# A helical minibinder against a Eubacteriales SCP2 domain

The starting design is a 72-residue minibinder that lays its first and third helices against an SCP2 domain-containing protein from Eubacteriales. Every structure and outcome here comes from prediction, and none from experiment.

Target sequence: MTYAEFFSEIKGKFMEADVSDISEHLAYQFNIVGEAEGIFYVEVKDGAICVEPYEYFDRDAMFTGKAETFMKIAAGKLDPVLAVTLQKLKVEGDIGKALRLKEFIDKKSNSDNES

Starting binder sequence: SGEELVSKREKRKIIYKLRKLLRVMVKEKAKRKGLPEKELERMAERYLEAIEKEDSKAKIEEIIKDVLRELQ

Predicted complex (target, then binder):
Amino acid sequence: MTYAEFFSEIKGKFMEADVSDISEHLAYQFNIVGEAEGIFYVEVKDGAICVEPYEYFDRDAMFTGKAETFMKIAAGKLDPVLAVTLQKLKVEGDIGKALRLKEFIDKKSNSDNES
Amino acid sequence: SGEELVSKREKRKIIYKLRKLLRVMVKEKAKRKGLPEKELERMAERYLEAIEKEDSKAKIEEIIKDVLRELQ
Repeated sequence: MTYAEFFSEIKGKFMEADVSDISEHLAYQFNIVGEAEGIFYVEVKDGAICVEPYEYFDRDAMFTGKAETFMKIAAGKLDPVLAVTLQKLKVEGDIGKALRLKEFIDKKSNSDNES
Repeated sequence: SGEELVSKREKRKIIYKLRKLLRVMVKEKAKRKGLPEKELERMAERYLEAIEKEDSKAKIEEIIKDVLRELQ
């Protein structure tokens, strides 16, 4: 898997998130190590999400890990807090705001559930 | 062929990182749900104690999954 293929898939997953009711400005840096090595950021601002393959210097939190770890998390096969606890995923910065990101990702599944 | 075990050093790292994460999650759930923070702290500490007594990687992971489920 190339970085471009990885980024395209991960961006697609992030863009599914419903952040329309979020008034906070949140910024997250992702560092991919090993296969598909590269970086990207995720920004939530004015109820919109932006995912770009660039560095975000004044980020709230930064995540470092292998592409396969992020793919498992995105697929719902690995809990991100479990991944951090087991040292499969490194998190630096504001842990509370990092947990906010998990809320956004988990929330997206409600779009198929009308009740 | 045997059950995979977690070294004493690795278990210490797991417990340290998990305790930090759980403190944040407890405070946020208590605030969000209007629940007593001390009760959630006590519950989380029981899971940490269970991990301390366990050496199996698989069993430790299940205990972690259980406490994370409780704090969602």

The binder covers a largely nonpolar patch. Along its helix 1, E10 hydrogen-bonds to target Q87, which K13 and K17 also touch. I14 rests against target L86, L18 against T85, and L21 against V81 and V84. Farther along, V24 meets target I95 and L99, and M25 also meets L99. From the binder's helix 3, E61 reaches target L86, I64 lies against L82 and T85, K65 against L82, and L68 against V81 and L82.

Each candidate is one mutation of the parent sequence, meaning the best design at that point, and is compared with it.

## The outer face of helix 3 and the T85–L86 patch

The first candidate, D66S, makes no appreciable difference to predicted complex formation. Position 66 lies in helix 3, and neither aspartate nor serine keeps a steady contact with the target, so the charge is removed from a place that seems to matter little. Binder I14 picks up a contact with target T85, but the parent sequence stays as it is.

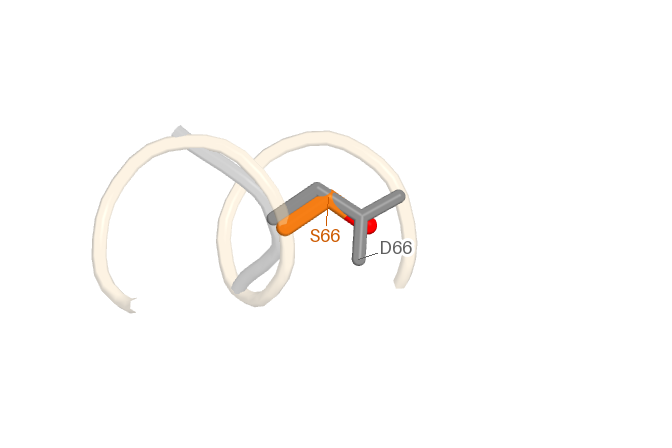
D66S, with no target residue near enough to draw; in the close-ups, the old side chain is gray, the new one orange and target residues blue. In every panel, a dashed line is a polar contact in that particular model; the description keeps to bonds found in a majority of the models.

With I14Y, in helix 1, the binder should hold the target more avidly than the parent sequence does. Isoleucine touches only target L86, whereas tyrosine spans T85 and L86. The broad ring probably covers more of this patch, where the threonine methyl and the leucine side chain both offer nonpolar surface. Y14 is carried forward.

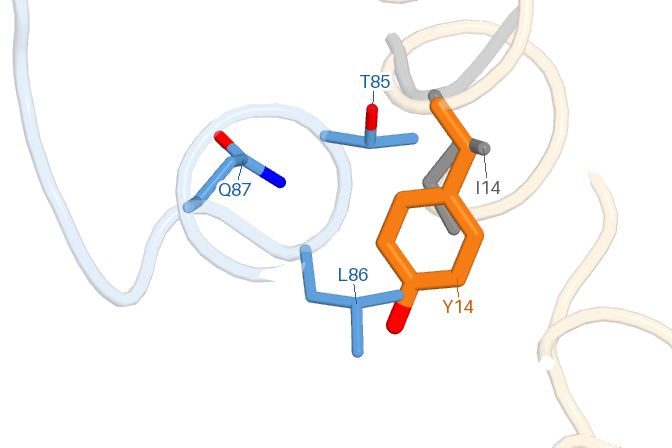
I14Y beside target T85, L86 and Q87.

## Around target V81 and L99

After L68W, in helix 3, the modelled interface is less stable. In the current parent sequence, L68 touches just target V81. Tryptophan keeps that contact and reaches D79 and K102, but binder L21 loses its own contact with V81. The bulky indole may be disturbing the way the two helices share that valine, so touching more residues need not mean fitting better.

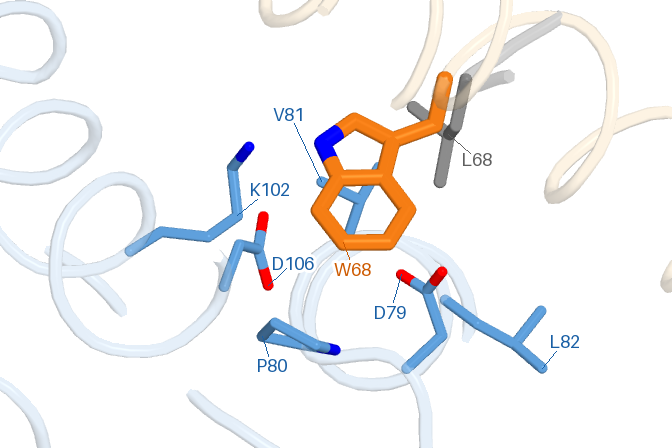
L68W among target D79, P80, V81, L82, K102 and D106.

L68R is predicted to yield a much looser binder. The model cannot place this candidate on the target with confidence, so there are no new contacts to interpret. Replacing the leucine against target V81 with a long, charged side chain presumably suits that nonpolar spot poorly. Leucine stays in the parent sequence.

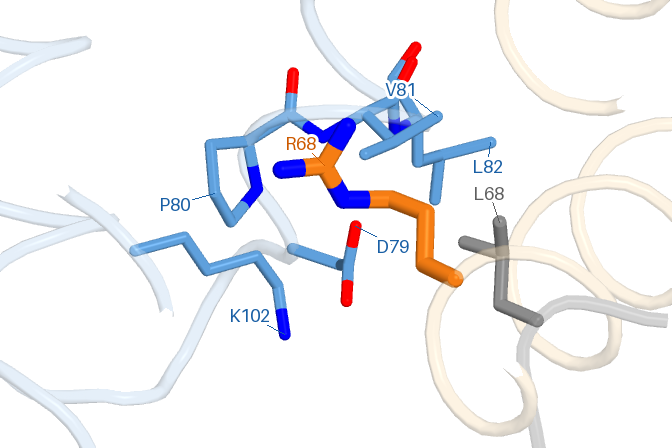
L68R laid onto the earlier design's pose, with target D79, P80, V81, L82 and K102.

The complex bearing E28S is likely no different from that of the parent sequence. This helix 1 position is at the fringe of the site, where glutamate grazes target G96 and L99 and serine only brushes E103. Neither appears to contribute much, and the mutation is not kept.

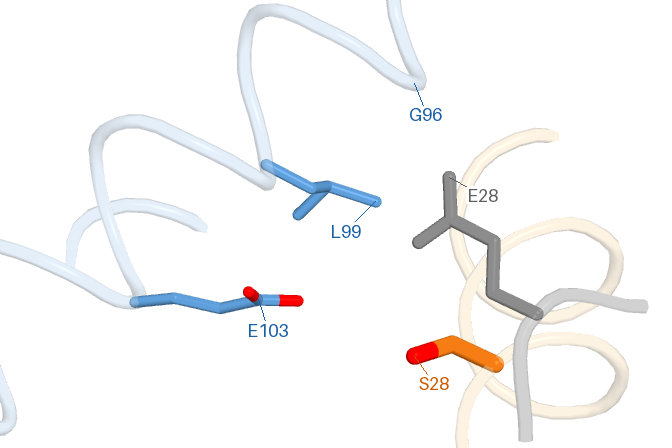
E28S near target G96, L99 and E103.

Predicted affinity after V24S, one turn back along helix 1, falls below that of the parent sequence. Valine nestles against target I95 and L99, while the serine candidate has no reliable docked arrangement. A small hydroxyl-bearing side chain is probably a poor substitute against those aliphatic residues, and V24 stays.

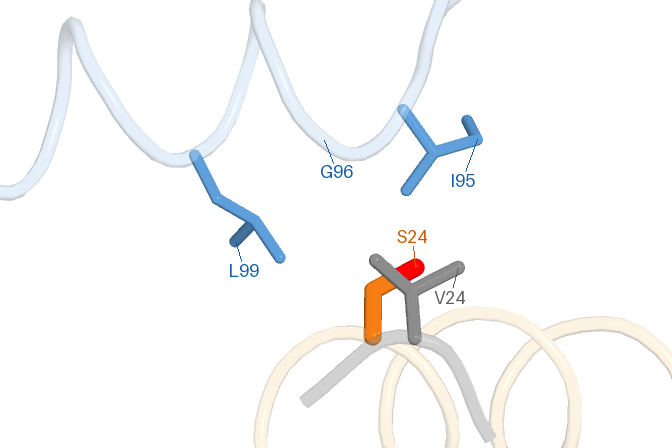
V24S with target I95, G96 and L99.

L68I brings a large gain in predicted complex formation. Where leucine touches target V81, isoleucine touches D79, V81 and L82. The two side chains have the same volume and similar hydrophobicity, which points to shape as the cause: isoleucine branches at the beta carbon, closer to the backbone, and that seems to fit this surface better. I68 joins Y14 in the parent sequence.

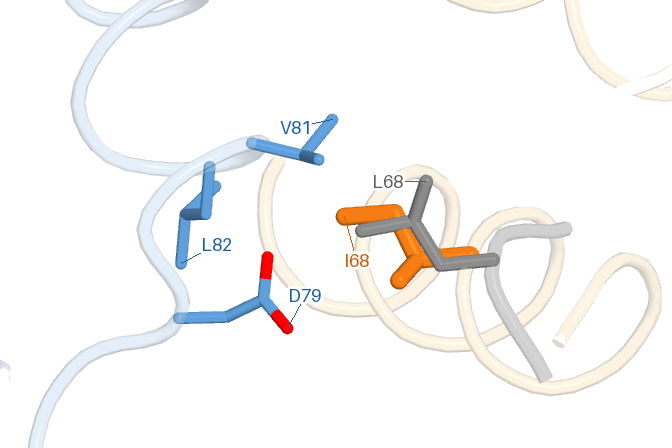
L68I against target D79, V81 and L82.

With I68F, the binder should hold the target far less avidly. Phenylalanine retains target V81 but gives up D79 and L82, and a new contact between binder E61 and L82 does not make up for it. Hydrophobicity alone is apparently insufficient here, perhaps because a flat, rigid ring cannot follow the surface as isoleucine does.

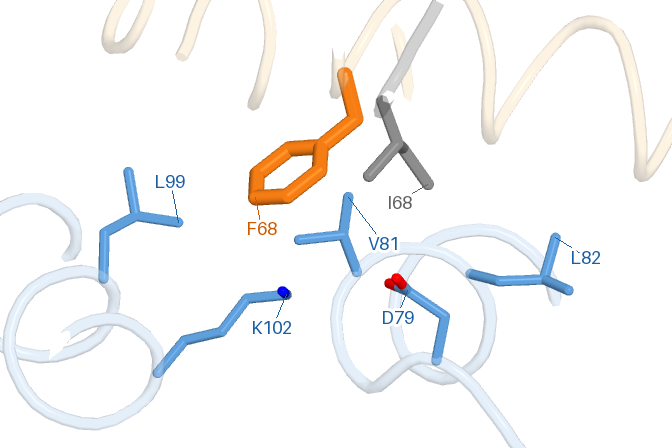
I68F with target D79, V81, L82, L99 and K102.

## Helix 1 across target V84 and T85

The interface after K17N is predicted to be more stable. Lysine at this helix 1 position leans against target Q87. Asparagine instead lies against T85 and hydrogen-bonds to the backbone of V84 and T85. Those residues are near the end of a target helix, where backbone carbonyls often lack partners, and a short amide is well suited to supplying them. That probably explains the gain, and N17 is carried forward with Y14 and I68.

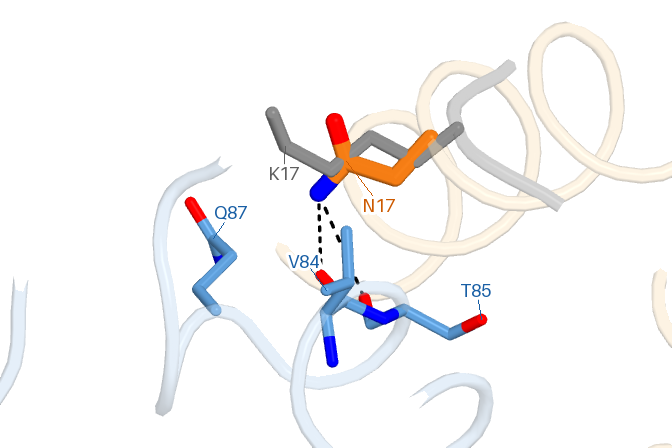
K17N beside target V84, T85 and Q87.

L18S, at the next position, is expected to yield a far looser binder. Leucine sits against target T85, which serine hardly reaches. The neighbors change too: binder Y14 loses its contact with T85, and N17 loses its hydrogen bond to the T85 backbone. L18 therefore seems to support the whole cluster around the threonine, and it stays.

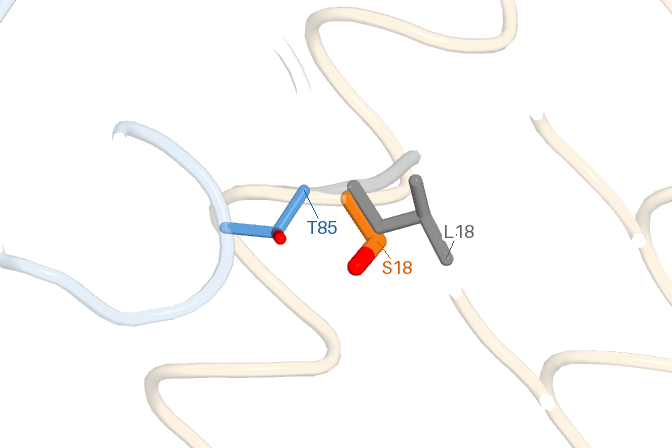
L18S facing target T85.

The complex bearing L21F is likely about as tight as that of the parent sequence. Leucine, in helix 1, contacts target V81 and V84, and phenylalanine keeps both while extending to V91, I95 and L99. However, binder N17 loses its hydrogen bond to the T85 backbone. The extra nonpolar contact and the lost bond may offset each other. There is room for a ring here, but the parent sequence keeps leucine.

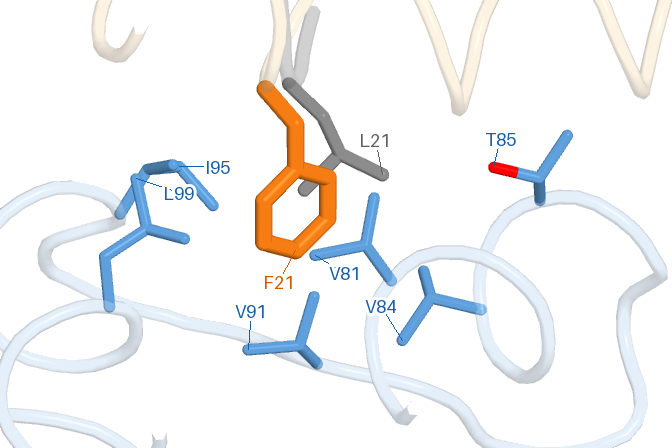
L21F among target V81, V84, T85, V91, I95 and L99.

## The ends of the binder

Computed affinity after Q72N stands level with that of the parent sequence. This is the binder's last residue, in a loop beyond helix 3. Glutamine skims target D79 and K102, and the shorter asparagine skims only K102. Such glancing contacts probably count for little, and the mutation is dropped.

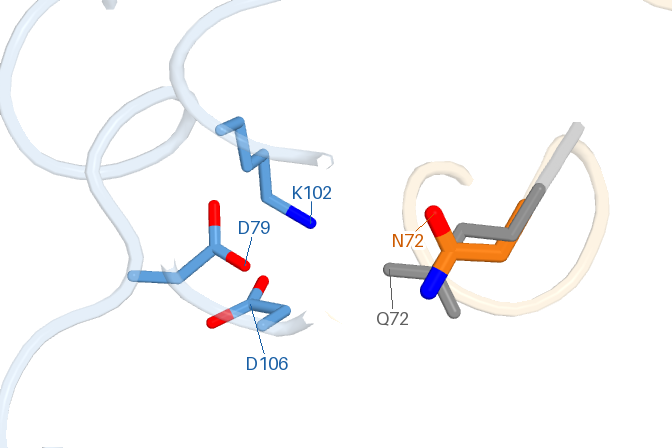
Q72N near target D79, K102 and D106.

E4V, in the loop at the other end of the chain, has no clear consequence for predicted complex formation. Neither side chain engages the target steadily. Elsewhere, binder E28 comes close to the likewise negative target E103, without an evident penalty. The parent sequence is unchanged.

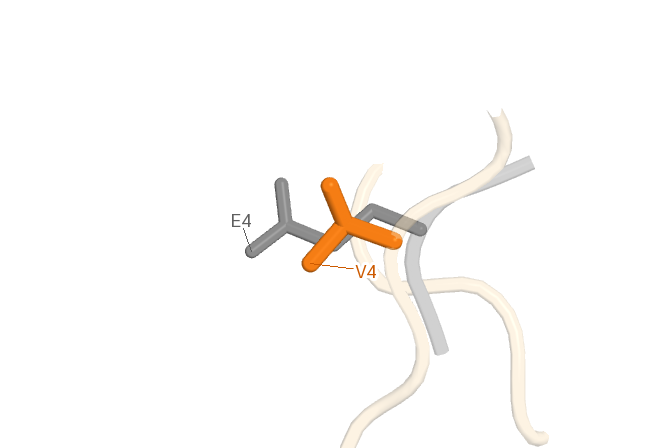
E4V, with no target residue close enough to be drawn.

## Target L82, T85 and their surroundings

With I68V, the binder should hold the target less avidly. Valine keeps the beta branch but is one carbon shorter than isoleucine, and it retains target V81 while losing D79 and L82. Binder E61 gains a contact with L82, and binder K57 approaches target K88, another positive charge. The local losses suggest that position 68 needs isoleucine's reach as well as its branching.

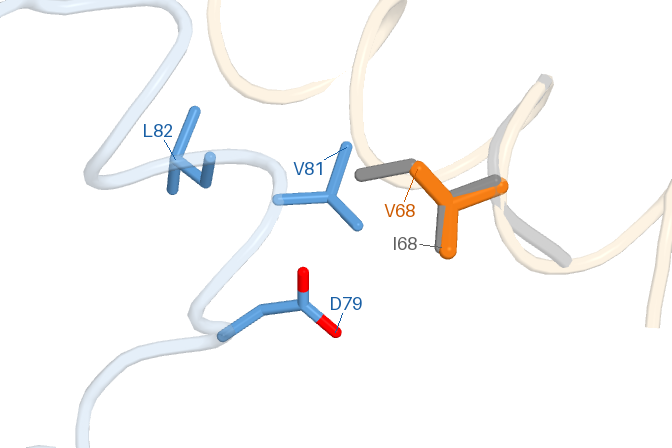
I68V with target D79, V81 and L82.

After L18P, the modelled interface is much less stable. Leucine's contact with target T85 gives way to a candidate that cannot be docked with any certainty. Proline is shorter and lacks the backbone NH needed for helical hydrogen bonding, so it may both uncover T85 and distort helix 1 in the middle of the binding face.

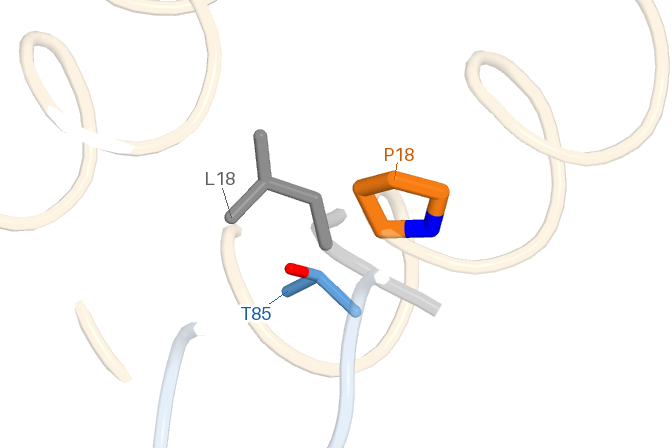
L18P opposite target T85.

K65Q, in helix 3, yields a binder predicted to be equivalent to the parent sequence. Lysine and glutamine both lie against target L82, which binder E61 now touches too. The contact probably uses the methylene stem that both side chains have, leaving the charge at the tip unimportant. K65 is retained.

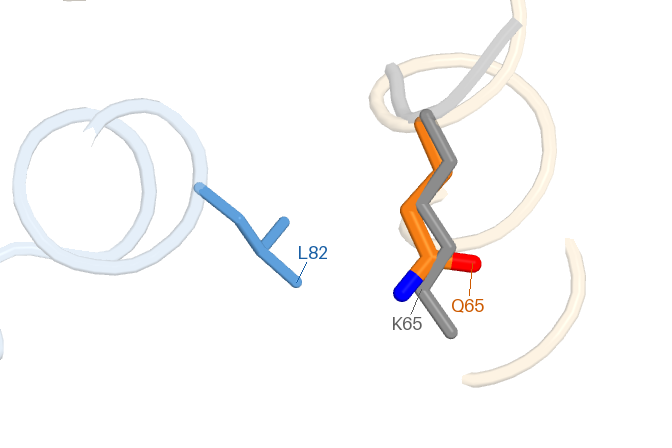
K65Q alongside target L82.

The complex bearing I68Y is likely far looser. Tyrosine keeps target V81 and both touches and hydrogen-bonds to K102, but it gives up D79 and L82. Although binder E61 gains L82, N17 loses its bond to the V84 backbone, L21 loses V81 and K65 loses L82. The ring seems to unsettle both helices, at a cost that the new hydrogen bond does not repay.

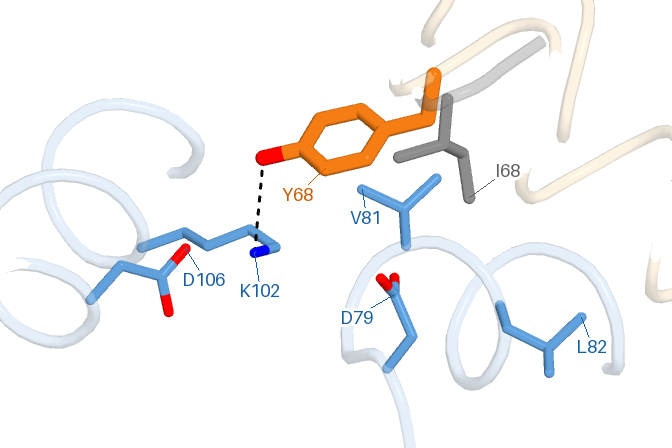
I68Y among target D79, V81, L82, K102 and D106.

Predicted affinity after L18Y stands below that of the parent sequence. Although larger than leucine, tyrosine makes only marginal contact with target T85, and binder Y14 loses its contact there as well. Taken with serine and proline, this suggests that position 18 needs a helix-compatible nonpolar side chain shaped to sit against the threonine, which bulk alone does not provide.

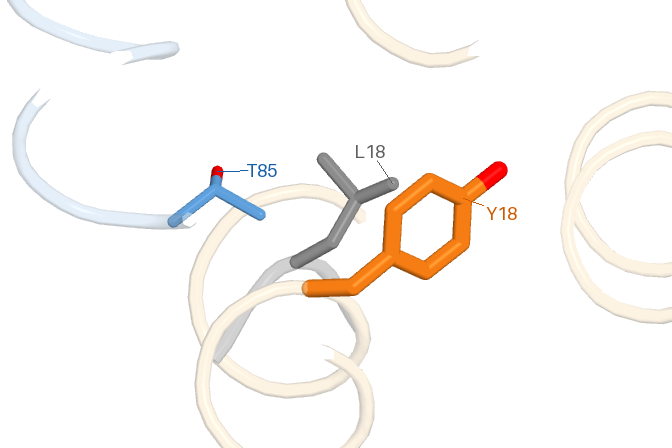
L18Y next to target T85.

I68R causes a large loss in predicted complex formation. Arginine still touches target D79 and V81 and forms a salt bridge with D79, but it loses L82 and brings its positive charge close to K102. Binder E61 picks up L82, while N17 loses its bond to the V84 backbone. The salt bridge apparently cannot outweigh the poorer fit and the nearby like charge, and isoleucine stays.

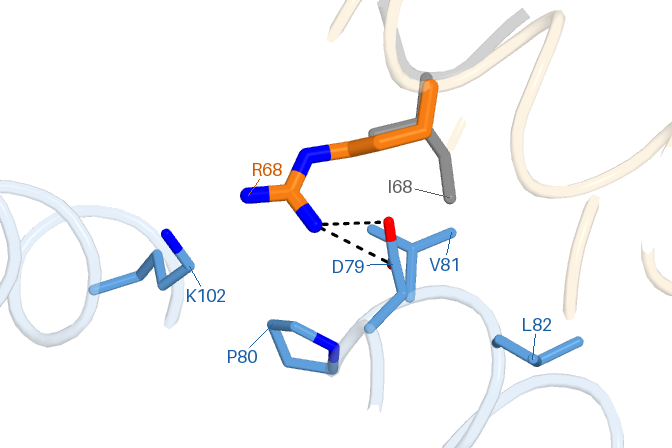
I68R with target D79, P80, V81, L82 and K102.

## The complex as a whole

The best design combines I14Y, K17N and L68I. It is predicted to bind far better than the starting design, with a confidently modelled interface.

Final binder sequence: SGEELVSKREKRKYIYNLRKLLRVMVKEKAKRKGLPEKELERMAERYLEAIEKEDSKAKIEEIIKDVIRELQ

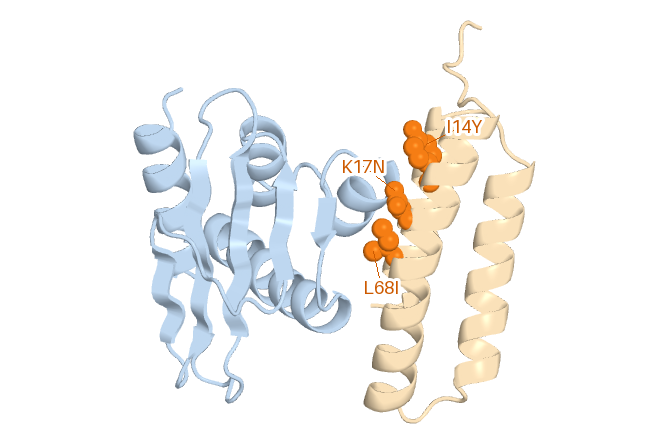
The final complex, with the target pale blue, the binder pale orange and the side chains that differ from the start as orange spheres.

## What this target wants from a binder

The predictions favor a close, mostly nonpolar fit over target V81, L82, V84, T85, L86, I95 and L99. On the binder's helix 3, position 68 is selective, and isoleucine, spanning target D79, V81 and L82, is the favored side chain. Leucine and valine do less well, and aromatic rings and arginine are best avoided, even when they offer a hydrogen bond or salt bridge.

On helix 1, the predictions favor a cluster around target T85: tyrosine at 14 covering T85 and L86, asparagine at 17 bonding to the V84 and T85 backbone, and leucine at 18, where serine, proline and tyrosine all fare worse. Position 21 accepts leucine or phenylalanine, and position 24 prefers nonpolar valine to serine against I95 and L99. Binder K13, K20, M25, E61 and I64 also contact the target in the final model, but their preferences are untested.

The mutations tried at 4, 28, 65, 66 and 72 make little predicted difference. At the center of the interface, the changes to avoid are those that loosen neighboring contacts around target V81 and T85 without a compensating improvement in fit.